The target was inorganic pyrophosphatase from the Terrabacteria group.

Target sequence: MEKIYEAIIEIPMGTKNKYEIDKKNDRIKLDRVLYSPMTYPAEYGFLEFTLAEDNDPLDILVLASSKTFPGCVVDARVVGYLDMVDNGEPDQKIIGVVDSDPRFSHVNEIGDIQVHTRREIKHFFKTYKDLQQNKTVEVYDFHDKIDALELILECKKRYIDNKKK

Starting minibinder sequence: QRRVSQLPERDQRLFRLIAELLEAANFSPAAIEEALSQMTILTPEGQRLLRQYIAEYLNGGEAGRARARAMRR

All structures and binding changes were computed rather than measured, and reflect how a structure prediction model rated each variant's interface.

The first candidate, R13M in the binder's first helix, was predicted to bind much worse than the starting sequence. R13 had rested against the target's E150 and formed a salt bridge with it. Methionine kept a long side chain but no charge, and the binder could no longer be placed reliably, suggesting that the charge pairing mattered.

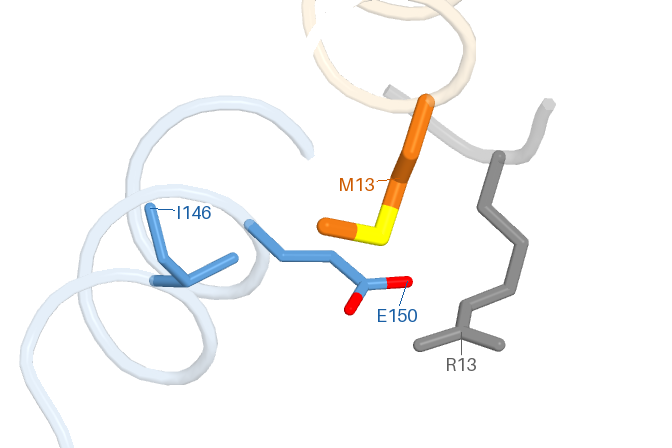
R13M beside target I146 and E150, with the old side chain in gray, the new one in orange and target residues in blue. Dashes in these pictures mark polar contacts in a single prediction; some don't hold up in repeat predictions, and the text doesn't count them.

L17N, one turn further along, sharply reduced predicted binding. The leucine had lain against target L153 and E154. No dependable pose emerged with asparagine, which was probably too short and polar to cover the target's exposed leucine.

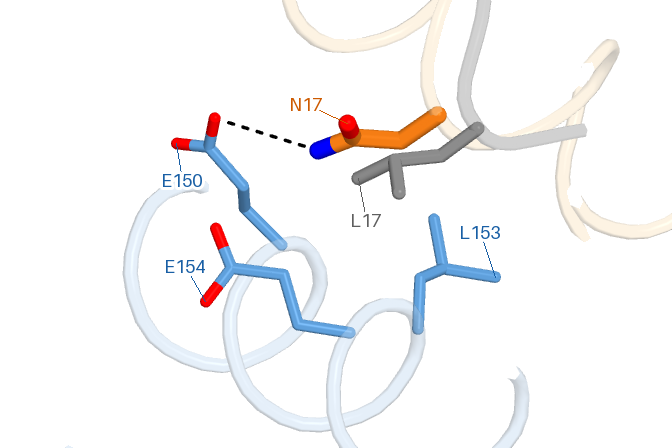
L17N with target E150, L153 and E154.

With R10V, early in the first helix, predicted binding was essentially unchanged, and the edit was not kept. Valine gave up the salt bridges to target D144 and D147 but still touched I146. In the binder, R13 picked up the bridge to target D147, L17 and I18 gained contacts, and L21 lost its packing. This rearrangement may have offset the missing arginine.

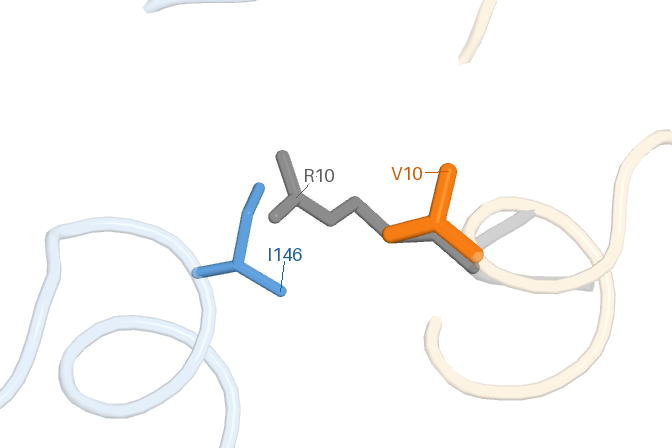
R10V near target I146, with the old binder laid onto the new pose.

The candidate R10S/E34R edited the first and second helices, and predicted affinity decreased greatly. R10 had paired with target D144 and D147, and E34 with target K3. The new pose was uncertain. An arginine facing that lysine could have been repelled, but the effects of the two edits could not be separated.

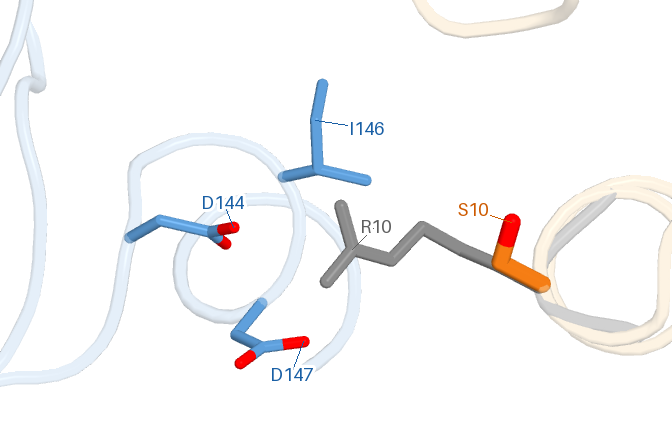
R10S near target D144, I146 and D147, with the variant laid onto the earlier design's pose.

R10L was predicted to impair binding. Like valine, leucine could not form salt bridges with target D144 and D147, but this time the binder had no reliable placement. The contacts did not explain why the two hydrophobic residues fared differently.

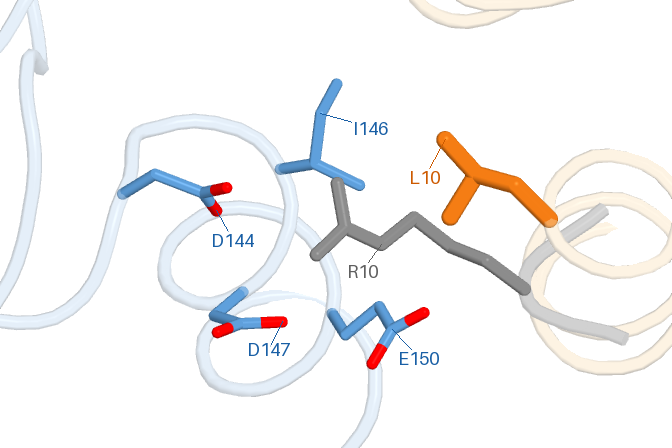
R10L with target D144, I146, D147 and E150.

Predicted affinity decreased steeply with L21E, late in the first helix. L21 had nestled among target L153, K156 and K157. Glutamate might seem a good partner for lysines, yet it gave no convincing pose. The site likely favored a hydrophobic residue against the leucine and the lysines' hydrocarbon stems.

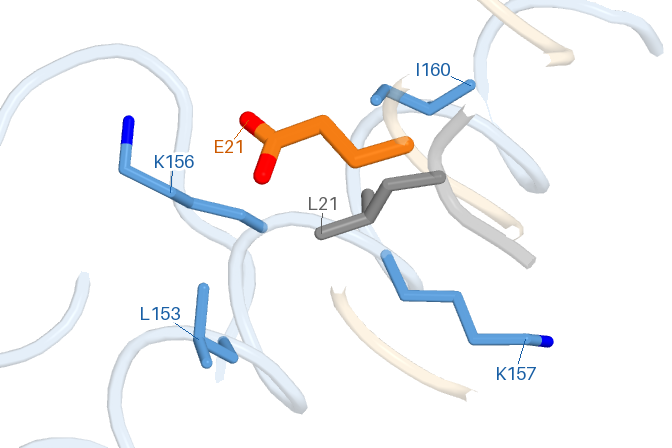
L21E among target L153, K156, K157 and I160.

The neighboring edit, E20L, reduced predicted binding. E20 had leaned on target K157, and with leucine the binder's position became uncertain. Losing a negative charge beside that lysine was a plausible cause.

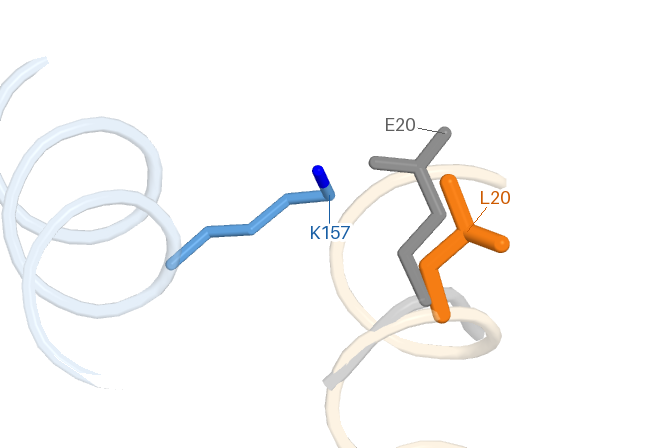
E20L next to target K157.

Q38D, in the loop after the second helix, was predicted to improve binding greatly. Glutamine had touched target L153, whereas aspartate formed a salt bridge with target K3. The binder's E34 also gained a bridge to target K156, so the added acid seemed to let the binder engage both lysines, outweighing some packing lost by its R13 and L21. This candidate became the parent sequence.

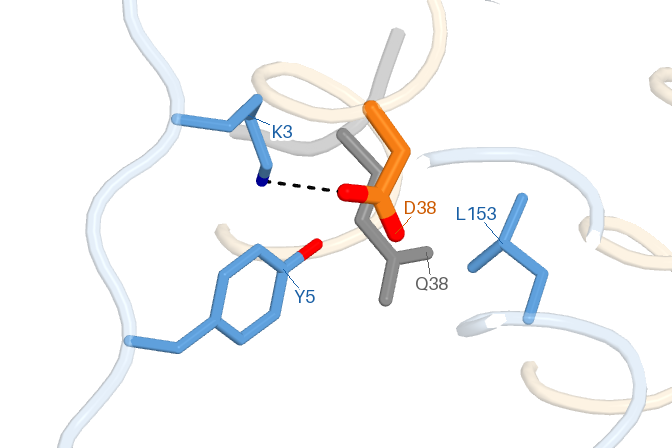
Q38D with target K3, Y5 and L153.

R13H/E20L, both in the first helix, was predicted to bind far worse than the new parent sequence. Histidine hydrogen-bonded to target E150 and E154 but lacked arginine's salt bridge to E150. L20 still touched target K157, without the bridge that E20 made in the parent sequence. Contact alone apparently did not replace charge pairing, though each edit's share was unclear.

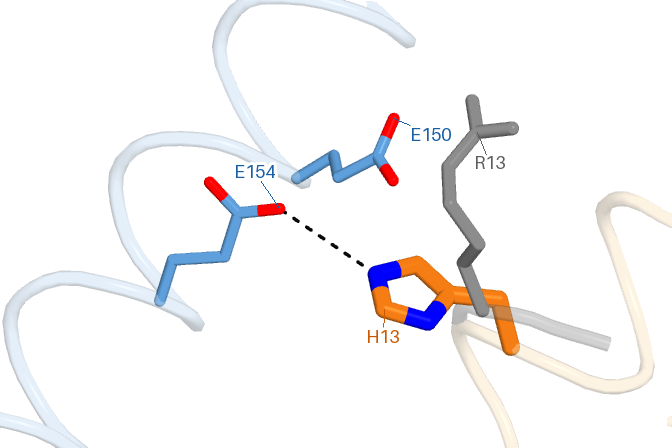
R13H facing target E150 and E154.

Combining a helix edit and a loop edit in L17N/D38W greatly decreased predicted affinity. N17 touched only target L153, where leucine had also reached E154 and K157. Tryptophan spread over target K3, L149 and L153 but could not form the salt bridge to K3, and the binder's E20 and E34 lost their lysine bridges too. Since L17N had been damaging alone, the effect of tryptophan remained uncertain.

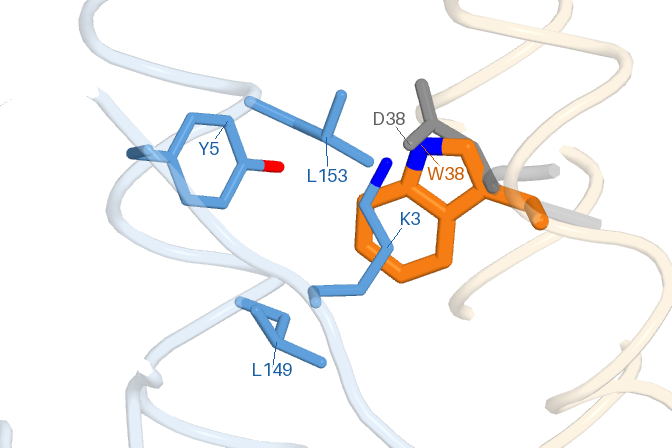
D38W with target K3, Y5, L149 and L153.

For L21E/T40D, predicted binding was much reduced. In the parent sequence, L21 had lain along target K156 and K157, and the loop residue T40 against target M1. The candidate could not be positioned with confidence. L21E alone had behaved similarly, so little could be inferred about T40D.

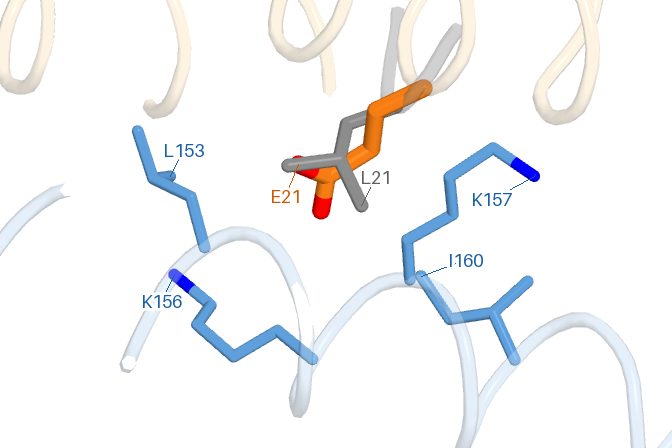
L21E beside target L153, K156, K157 and I160.

E34K, in the second helix, was predicted to impair binding severely. The salt bridge to target K156 disappeared, and the new lysine found no stable partner, although the binder's S37 gained a backbone hydrogen bond to target K3. A positive charge appeared poorly suited to this lysine-bearing part of the target.

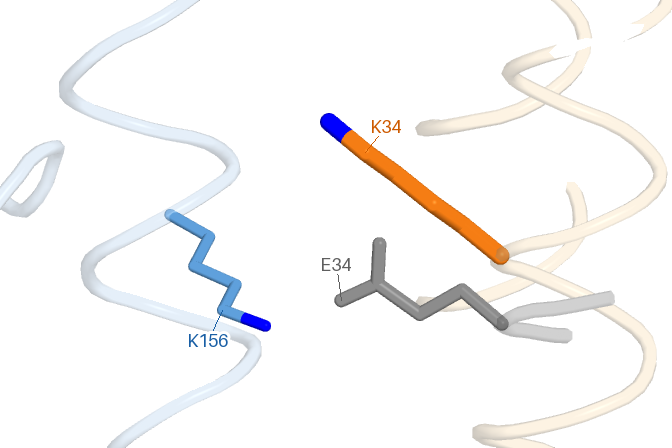
E34K and target K156.

Predicted affinity increased with L14I/E20D, a pair of conservative edits in the first helix. Isoleucine sat against target E150 as leucine had, and aspartate kept both the packing and the salt bridge with target K157. The binder's R13 also regained its packing against target E150. A subtly better fit was possible, but neither edit could be credited alone. Both were carried into the parent sequence.

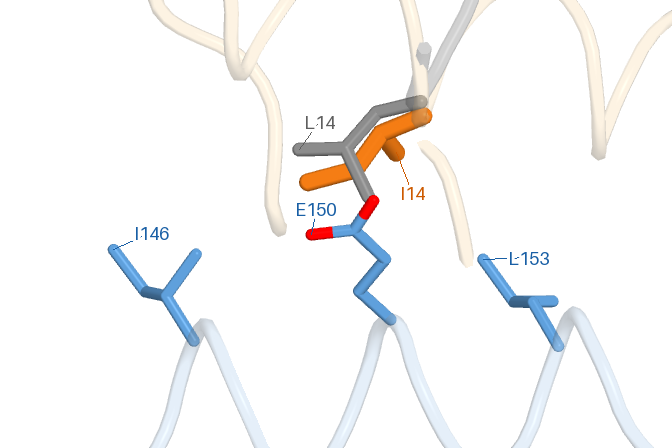
L14I with target I146, E150 and L153.

The loop edit M39E improved predicted binding. Methionine had made no consistent contact, whereas the backbone of E39 hydrogen-bonded to the backbone of target M1. The salt bridge to target K3 passed from the binder's D38 to E34, and D38 settled against target E2. Meanwhile, D20 lost its bridge to target K157, and S37 its hydrogen bond to target K3. Because E39 bonded through its backbone, the benefit may have come from repositioning the loop. The edit joined the parent sequence.

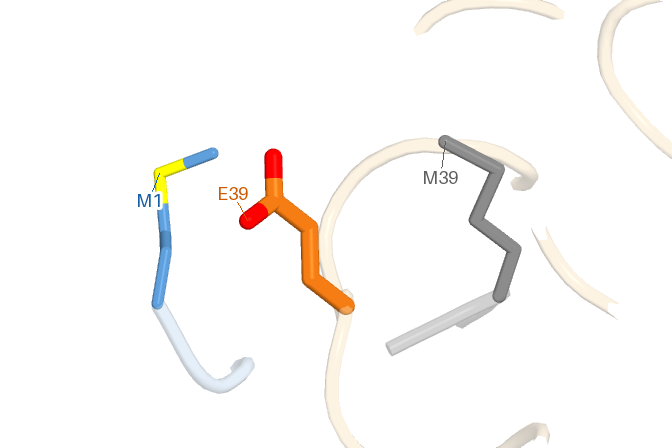
M39E near target M1, with the old binder laid onto the new pose.

The candidate with E34M was predicted to bind much worse. From the second helix, E34 had bridged both target K3 and K156, while methionine only grazed K156. The binder's D38 resumed its bridge to target K3, evidently without making up the loss. Taken with E34K, this suggested that the position needed a negative charge.

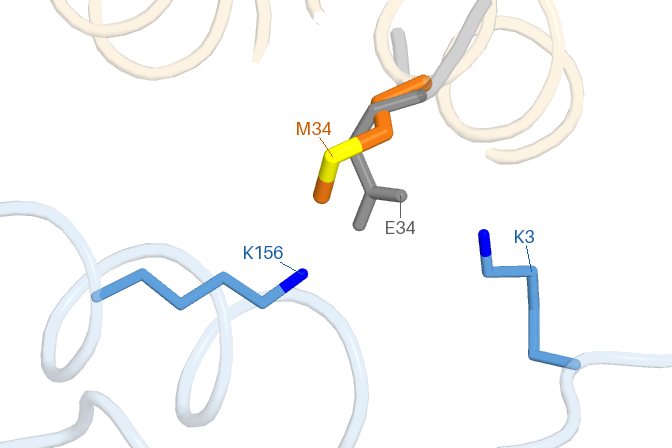
E34M with target K3 and K156.

F27Y, in the loop between the first two helices, left predicted binding about the same. Neither ring made lasting contact with the target, so the added hydroxyl presumably had nothing to engage. The parent sequence retained F27.

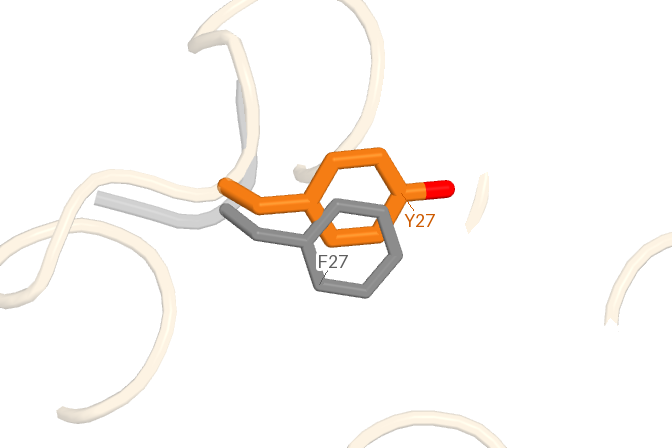
F27Y, with no target residue close enough to be drawn.

The best design overall carried L14I/E20D/Q38D/M39E. It was predicted to bind far better than the starting sequence, and its interface was modelled with confidence.

Final sequence: QRRVSQLPERDQRIFRLIADLLEAANFSPAAIEEALSDETILTPEGQRLLRQYIAEYLNGGEAGRARARAMRR

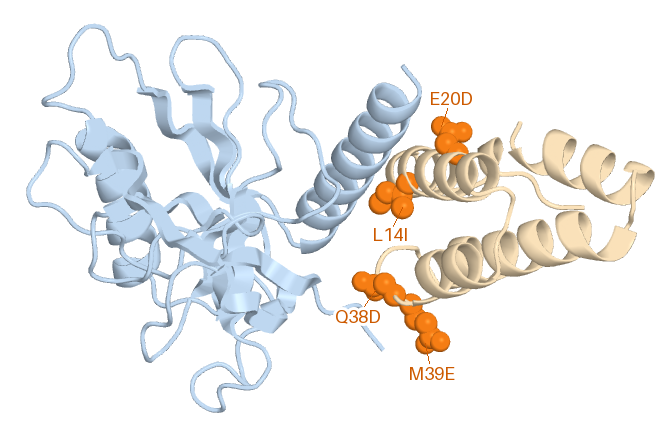
The whole final complex, with the target in pale blue, the binder in pale orange and side chains that differ from the start as orange spheres.

The predictions favored a first helix with a hydrophobic middle and charges matched to the target on either side. Binder I14, L17, I18 and L21 covered target L153 and the neighboring E150, E154, K156 and K157. Arginine at binder position 13 suited target E150, and an acid at position 20 suited target K157. R10 paired with target D144 and D147, though valine was tolerated in its place and leucine was not.

Beyond that helix, the predictions favored acids: binder E34 to bridge target K3 and K156, and D38 and E39 beside the target's first three residues, where backbone hydrogen bonds also formed. Binder I41 added hydrophobic contact with target L149 and L153. The changes to avoid, by these predictions, were polar residues at binder positions 17 and 21, loss of charge at 13 or 20, and a neutral or positive side chain at 34.